# A minibinder against a PrcB family protein

The target is a protease complex subunit PrcB family protein from a Clostridiales bacterium.

Target sequence: MRKSTHCAPSVINCGARKGCRRVPEVPELEFRSISIFQAPPQVERMVQQQRKEEGAAVYVSDDAVYIVVARGEKPTGGYGIKVVDIKEEGGDFDVHVEYSDPKPGQMVAQVVTHPFAVVKADLKDISRDTSFRFYIDGNRSWVHTARYLGE

Starting binder: SERLHRMNMAELLKIINMYAQNDEVANEVAKRLPDRLKEEGLKFEVYEKDGQKILEVEDIDKLKEIIKEILRNL

In silico complex, binder last:
Amino acid sequence: MRKSTHCAPSVINCGARKGCRRVPEVPELEFRSISIFQAPPQVERMVQQQRKEEGAAVYVSDDAVYIVVARGEKPTGGYGIKVVDIKEEGGDFDVHVEYSDPKPGQMVAQVVTHPFAVVKADLKDISRDTSFRFYIDGNRSWVHTARYLGE
Amino acid sequence: SERLHRMNMAELLKIINMYAQNDEVANEVAKRLPDRLKEEGLKFEVYEKDGQKILEVEDIDKLKEIIKEILRNL
């Protein structure tokens, strides 16, 4: 019998001591930024409307969770938005979002844009009552429940 | 109406930004677009005039569909 232990930097889950064999530690929720054209058509339609105005939404389609955040209309390129983390808290989820703005003197496309991010998240045990709390650069902005599409 | 559609890079970015979700995606689409136009067989020309890159395509709707296809396969 051979054993191989490789302990990545992680939160201990066995009595807050050392020598824990349970890996992973506190689960980091996996999510992946996607192009909206990689989402189901019904999600794409909702997001094409959502992108027009600043806000957030959560959609469930075919047992996958799609989280959307949008900045609305901007006069130029250079404005960014990114989901940087998703954390489970007491059966609900905290979604951490970062905005970025053009720097002074930055060359930007002179075209109206509608920056948004879509992530596909591996979330389990969510329900129609599960809350998603959005934080923009650390500040609470929105709280939503998931909208189930196709039901 | 005329079959050839001429656009500079700003006009092309306007079309790309009808579909792209951020600058990085829009720039990636612009980067991949010449090869995808060739692969899809859409007649096009790229040239410089007065220091600006110009794209001419025969079918704007096909261009839009190619852009969406690039976005689907990022």

Every structure and outcome here is a computational prediction of the interface, and none comes from an experiment.

## The target's V111 loop and F37

I15V+N17Y scores far above the starting design and becomes the parent sequence. Binder Y17 keeps the asparagine's backbone hydrogen bond to target R51 and adds packing against target A109, V111 and T113. Position 15 makes no steady contact with either side chain, so the ring covering this fairly nonpolar loop is the likelier cause, though the two mutations are not separated.

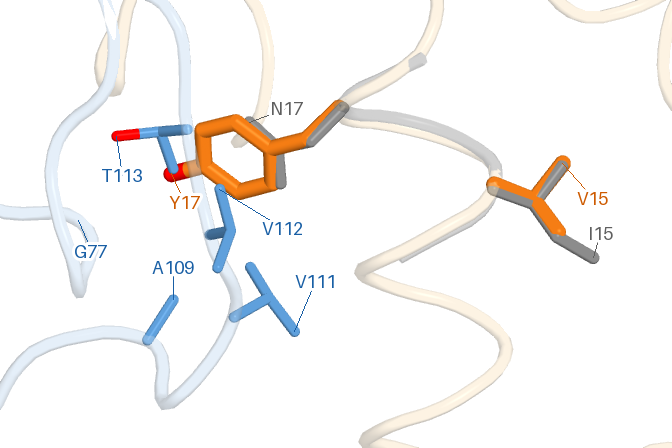
N17Y and I15V near target A109, V111 and T113, with old side chains gray, new ones orange and target residues blue. Throughout, dashed lines are the polar contacts of just the one model drawn; a bond that most other predictions lack is treated as absent in the text.

A10Q+L13A+K14E+L71Y is predicted to destabilize the complex greatly. Binder Q10 gains a hydrogen bond to the backbone of target Q110, while E14 and Y71 keep their predecessors' contacts. However, A13 no longer grazes target A109, and binder Q21 loses its bond to the backbone of target I36. No single mutation can be blamed.

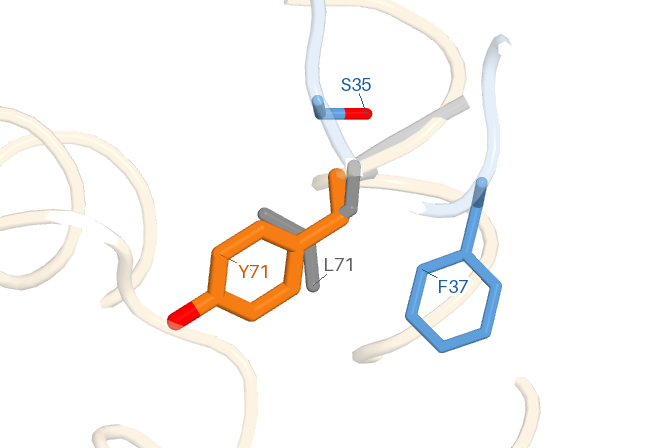
L71Y beside target S35 and F37.

A10T+K68H ranks lower than the parent sequence. Binder T10 only brushes target Q110 and V111, and H68 rests on target F37 as the lysine does. The contacts offer no clear explanation.

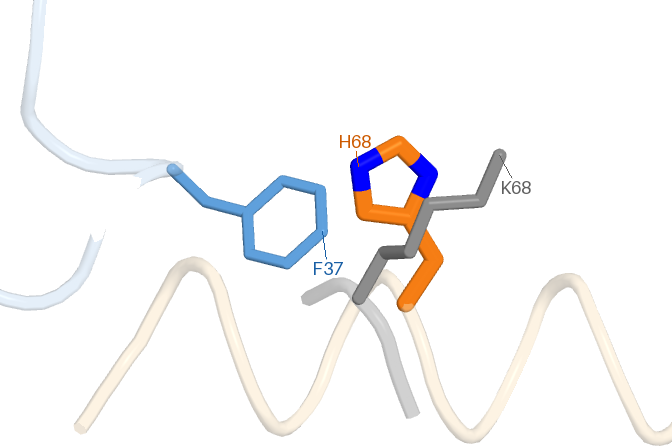
K68H next to target F37.

With L13F+D23A+R72Q, predicted binding is much weaker. Binder A23 has no carboxylate to accept a hydrogen bond from the backbone of target G78, and it also leaves G77. F13 slips off target V111, and Q72 stays on target F37 but drops the backbone bond to Q38. The losses spread to binder Y17 and Q21, which let go of target A109 and I36, respectively.

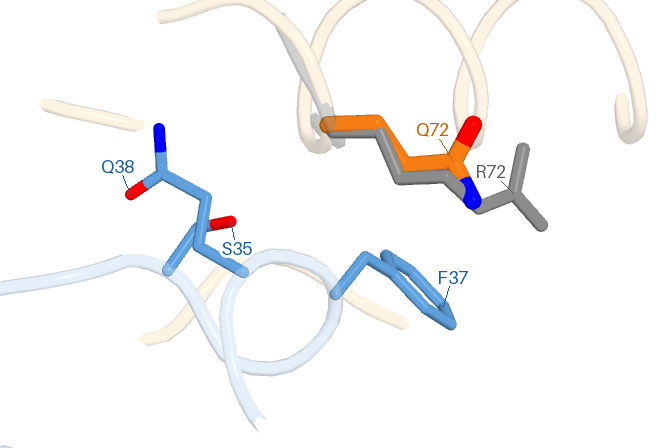
R72Q with target S35, F37 and Q38.

## Around the binder's Q21 loop

Y17E+Y19W+A20D+Q21L scores far below the parent sequence and cannot be placed reliably on the target. In the parent, binder Q21 hydrogen-bonds to the backbone of target I34 and I36, pairs main chain to main chain with F116, and packs against it. Leucine cannot make the side-chain bonds, a plausible cost alongside removal of the Y17 ring.

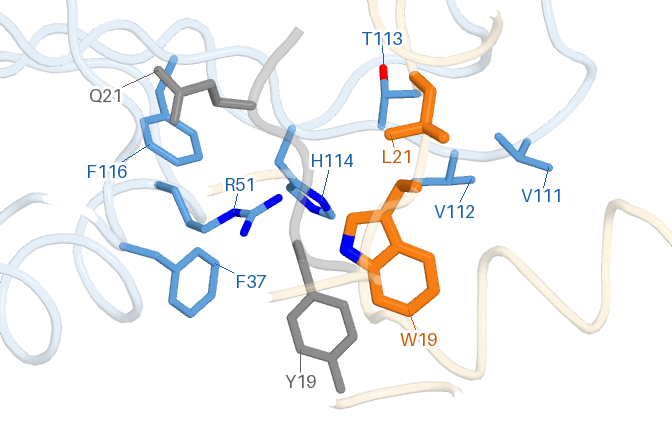
Q21L and Y19W laid onto the earlier design's pose, near target F37, R51 and F116.

Y17F+Q21N+D23L+L74Y is expected to reduce affinity sharply, again leaving the binding mode uncertain. Binder F17 retains a ring and N21 an amide, but L23 cannot reproduce the aspartate's bond to target G78. Without a trustworthy structure, that is only one candidate explanation.

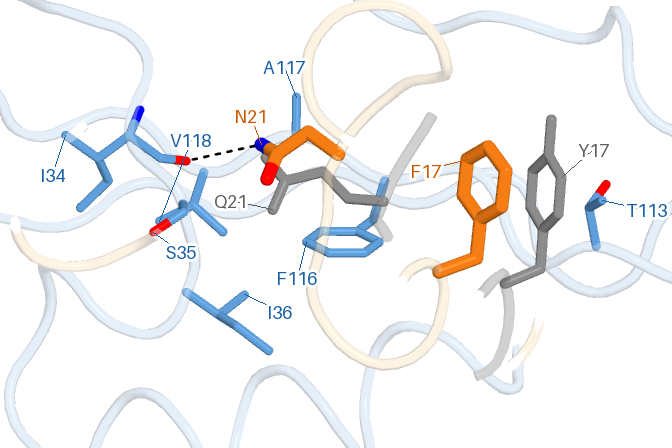
Q21N and Y17F among target I34, I36, T113 and F116.

Y17E+Q21N+N73K ranks far lower. Binder E17 forms a salt bridge with target R51 and hydrogen bonds to H114, but gives up the packing on A109 and V111. N21 holds target I34 and F116 without I36, and K73 remains marginal at target Q38. Exposed polar bonds must compete with water, so they may be a poor trade for aromatic packing.

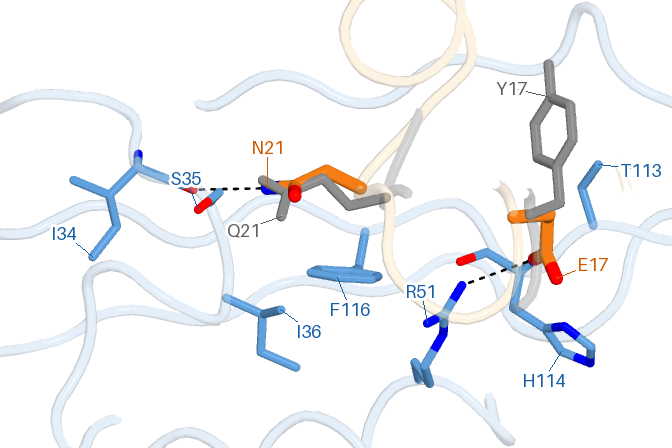
Q21N and Y17E with target I34, I36, R51, H114 and F116.

## The target's glycine pair, G77 and G78

Predicted binding is weaker for D23E+L71I. The longer binder E23 still bonds to the backbone of target G78 but stops packing on G77. I71 keeps the leucine's contacts with target S35 and F37, while nearby binder L74 loses its backbone bond to target Q38. Even these conservative changes seem to disturb the fit.

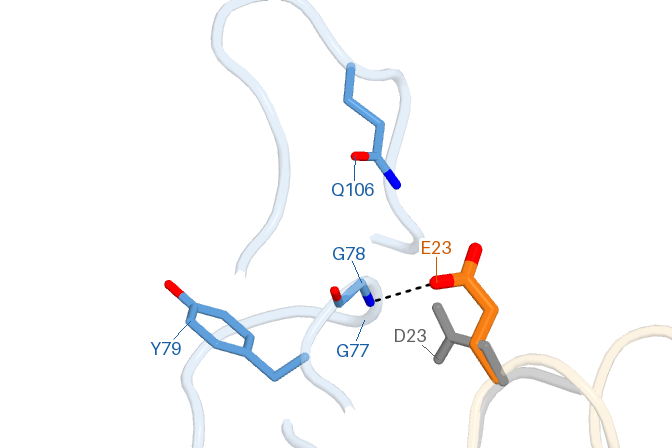
D23E beside target G77 and G78.

Y19M+D23F is predicted to destabilize the complex severely, and no dependable pose emerges. The mutant removes the binder's ring from target F37 and puts a bulky nonpolar group where D23 meets target G78. Glycines leave their backbone accessible to polar partners, and phenylalanine cannot supply the aspartate's hydrogen bond.

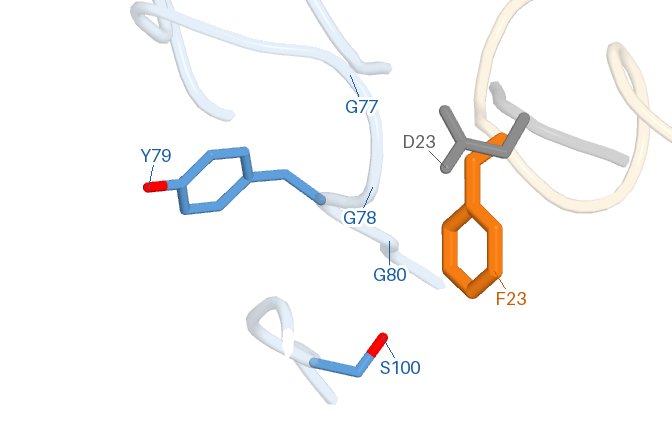
D23F near target G77, G78 and Y79.

K14H+D23S scores below the parent sequence. Binder H14 still lies against target V111, and the S23 hydroxyl preserves the bond to G78, but packing on G77 disappears. Binder Y17 also loses target A109, and Q21 loses target I36. Keeping the G78 bond is apparently not enough.

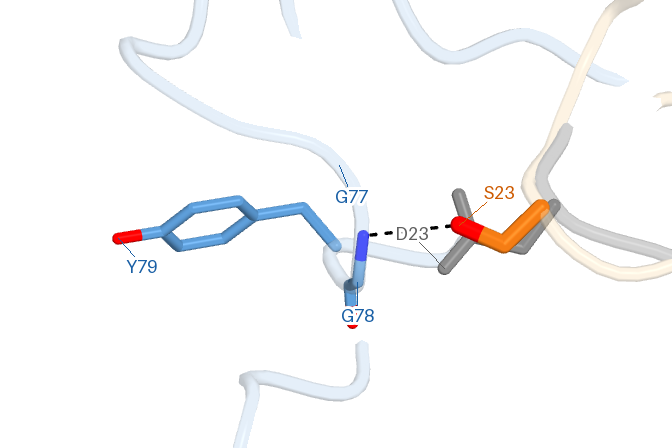
D23S with target G77, G78 and Y79.

## The center and rim of the interface

Q21N+R72Q+L74H is expected to reduce affinity. Binder N21 keeps target I34 and F116 but misses I36. Q72 retains both of the arginine's interactions, whereas H74 loses the backbone bond to target Q38, and binder Y17 comes off target A109. These small losses may add up.

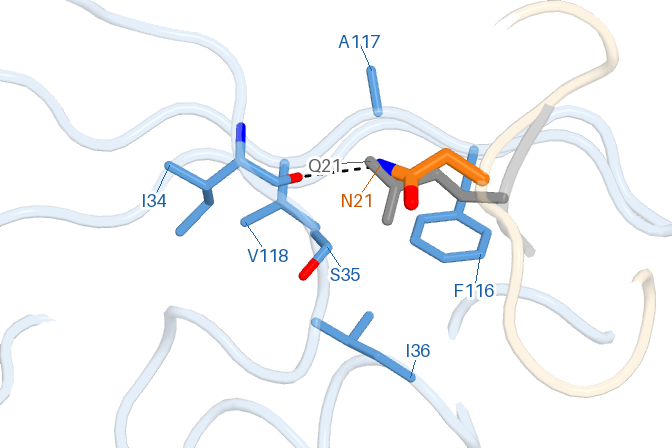
Q21N among target I34, S35, I36 and F116.

A10Q+V25E+A30L ranks higher and is carried forward as the parent sequence. Where alanine merely grazes target V111, binder Q10 reaches the backbone of target Q110 with a hydrogen bond. E25 lightly touches target S35, and L30 has no lasting target contact. The new bond is the most visible gain, but A10Q also appears in the much poorer mutant with L13A+K14E+L71Y, so the accompanying mutations matter.

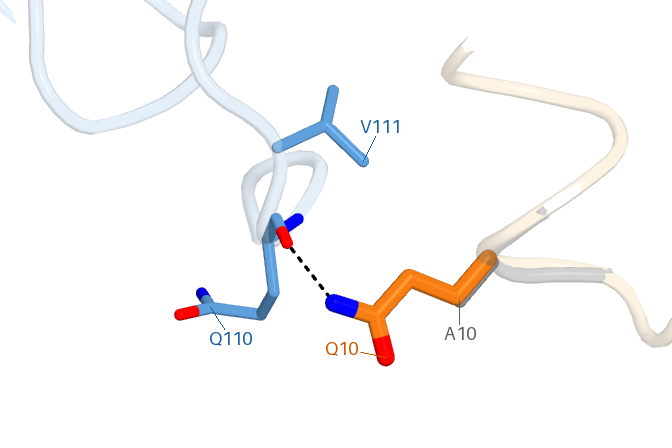
A10Q next to target Q110 and V111.

Q21D+D23S+L71I+R72E scores far below this new parent, with no reliable placement. Aspartate at binder position 21 lacks the amide group that can donate hydrogen bonds to the target's backbone at I34 and I36. The mutant also alters the binder's contacts with the target glycines and F37, so the cause remains open.

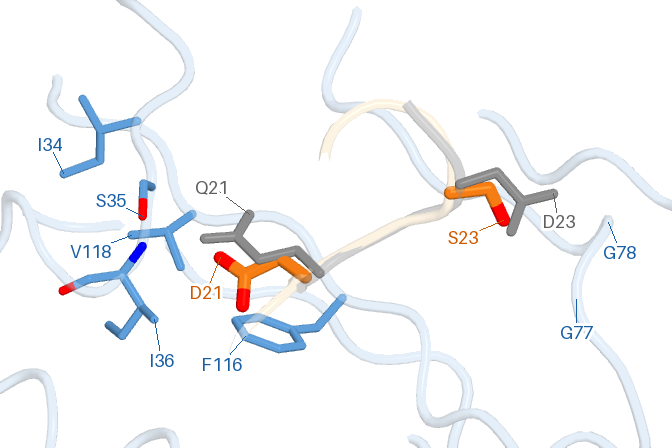
Q21D and D23S laid onto the earlier design's pose, with target I34, I36, G77, G78 and F116.

For D23Y+L74H, predicted binding is far weaker. Binder Y23 lies against target G78 but loses both the hydrogen bond and the G77 packing, and binder Q21 releases target I36. Position 74 only skims target Q38 before and after, which points to D23Y as the probable cause: a ring seems a poor replacement for a short polar group here.

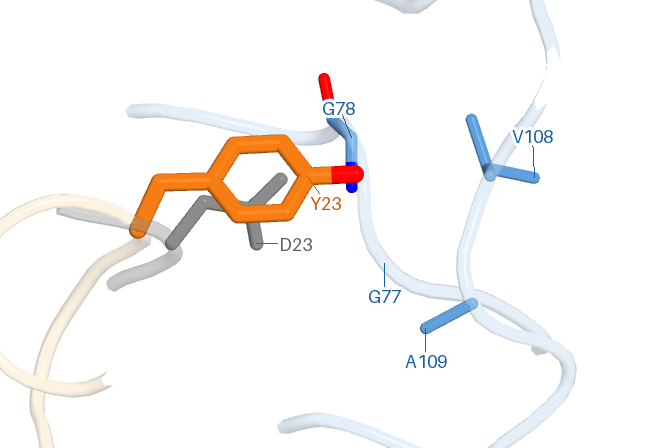
D23Y near target G77, G78, V108 and A109.

L13P+R72V is expected to cut affinity substantially. Binder P13 still packs on target V111, and V72 keeps its contacts with target F37 and Q38. The losses lie elsewhere, in the bonds from binder Q10, Q21 and L71 to target Q110, I36 and S35, respectively. Proline may distort helix 1, and β-branched valine is a poor helix former, so either could shift the binder.

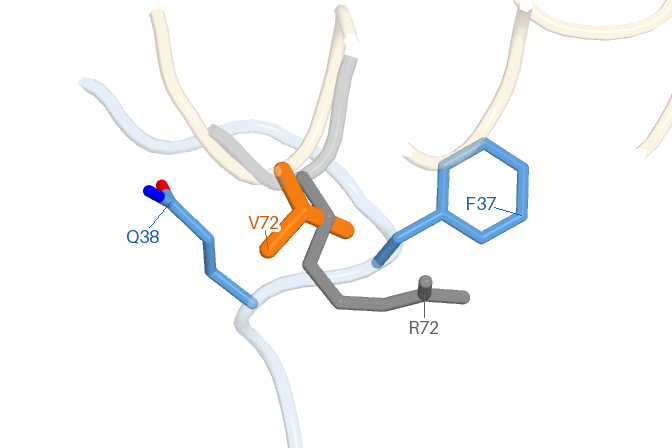
R72V beside target F37 and Q38.

Q10A+K14D+Q21V+L42D ranks far lower and yields no credible pose. Binder A10 and V21 cannot make the glutamines' side-chain bonds to the target backbone, and D14 shortens the chain that lies on target V111. Binder L42 has no steady target contact, but placing a charge there could affect the fold.

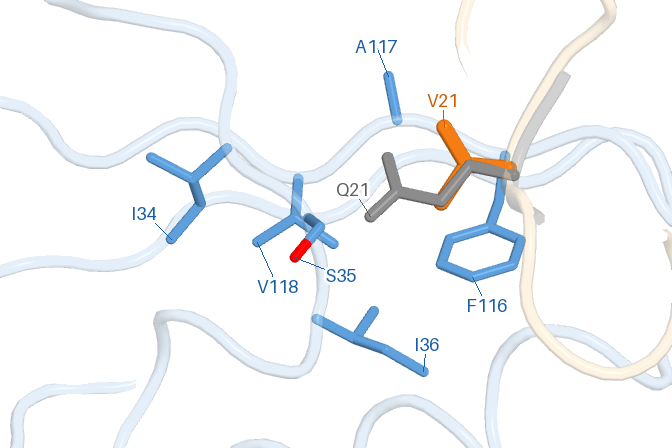
Q21V with target I34, I36 and F116.

## The target's Q48, S35 and neighboring surface

Y19N+E40K+L42I+D59S is predicted to stabilize the complex and becomes the parent sequence. Binder N19 keeps the tyrosine's packing on target F37 and adds a hydrogen bond to target Q48, suggesting that a small amide suits this partly polar spot. The other mutations make no persistent target contact, though they may contribute indirectly. Binder Q21 loses its bond to target I36, which is therefore not essential.

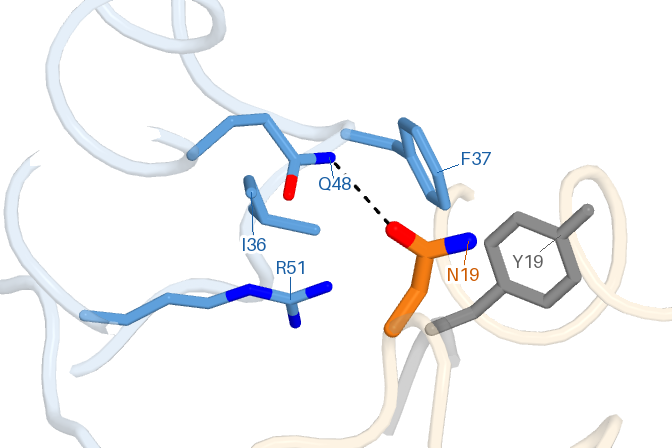
Y19N among target I36, F37, Q48 and R51.

K14Q+E25Q scores about level with the parent sequence and is not kept. Binder Q14 packs on target V111 as lysine does, suggesting that the aliphatic stem matters more than the charge. Q25 stays peripheral at target S35. Binder Q21 regains target I36 and packs on S35, with no net benefit.

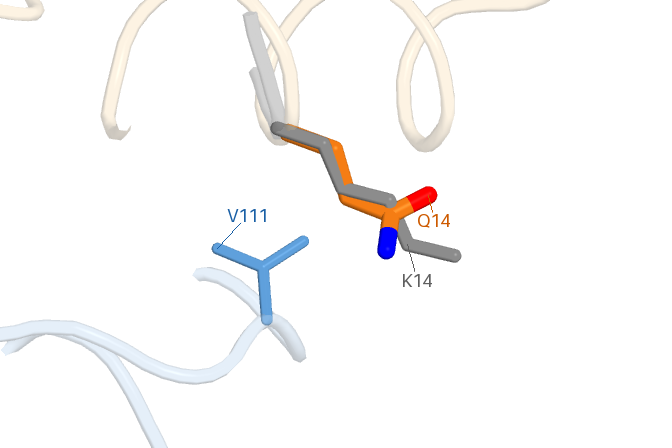
K14Q against target V111.

Q10A+N19Y+Q21N is expected to reduce affinity considerably. The two reversions remove the binder's hydrogen bonds to target Q110 and Q48. N21 bonds to both target I34 and I36 and keeps F116, so asparagine can make the glutamine's contacts. The drop is consistent with the Q110 and Q48 bonds being useful, although a cost from N21 cannot be excluded.

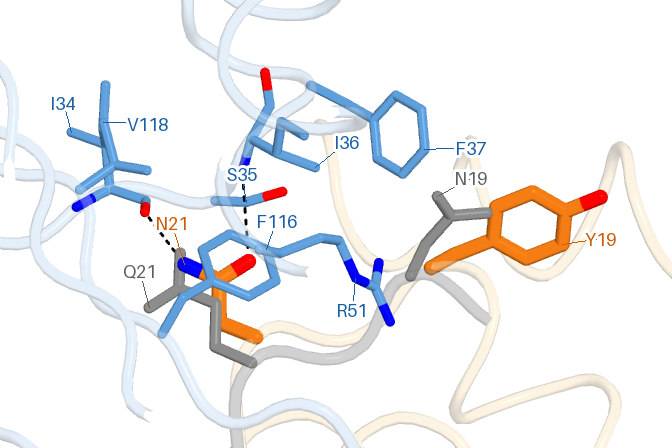
Q21N and N19Y with target I34, I36, F37, R51 and F116.

## The whole interface

The best design is the parent sequence established by Y19N+E40K+L42I+D59S, which also carries I15V+N17Y and A10Q+V25E+A30L. It ranks far above the start, and its interface is predicted with confidence.

Final binder: SERLHRMNMQELLKVIYMNAQNDEEANEVLKRLPDRLKEKGIKFEVYEKDGQKILEVESIDKLKEIIKEILRNL

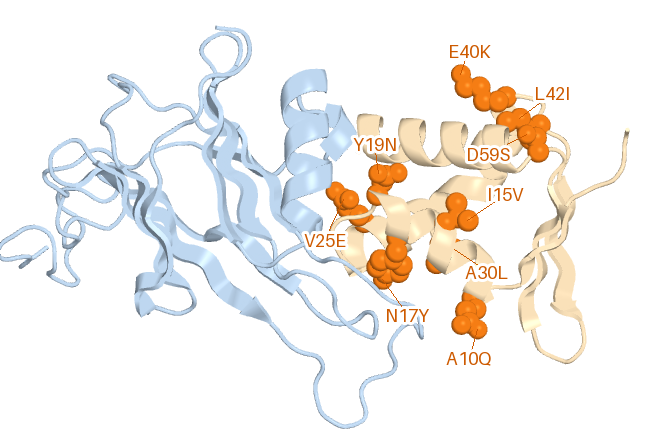
The final complex, with the target pale blue, the binder pale orange and side chains that differ from the start as orange spheres.

The predictions favor a binder that combines nonpolar packing with hydrogen bonds to the target's exposed backbone. On helix 1, that means tyrosine at position 17 over target V111 and T113, with L13 and a long side chain at 14, lysine or glutamine, also covering V111. Amides suit the edges: binder Q10 for the backbone of target Q110, and N19 for target Q48 and F37. The backbone of binder M18 bonds to target R51.

At the center, the predictions favor binder Q21 against target I34 and F116, and D23 against G78. Every mutant replacing either ranks lower, though always with other mutations present. On helix 3, binder K68, L71 and R72 pack around target F37, while the main chain of L71, R72 and L74 bonds to target S35 and Q38.

The changes to avoid, on this predicted evidence, are nonpolar or acidic residues at binder position 21, nonpolar or aromatic ones at 23, glutamate in place of the Y17 ring, and proline within helix 1.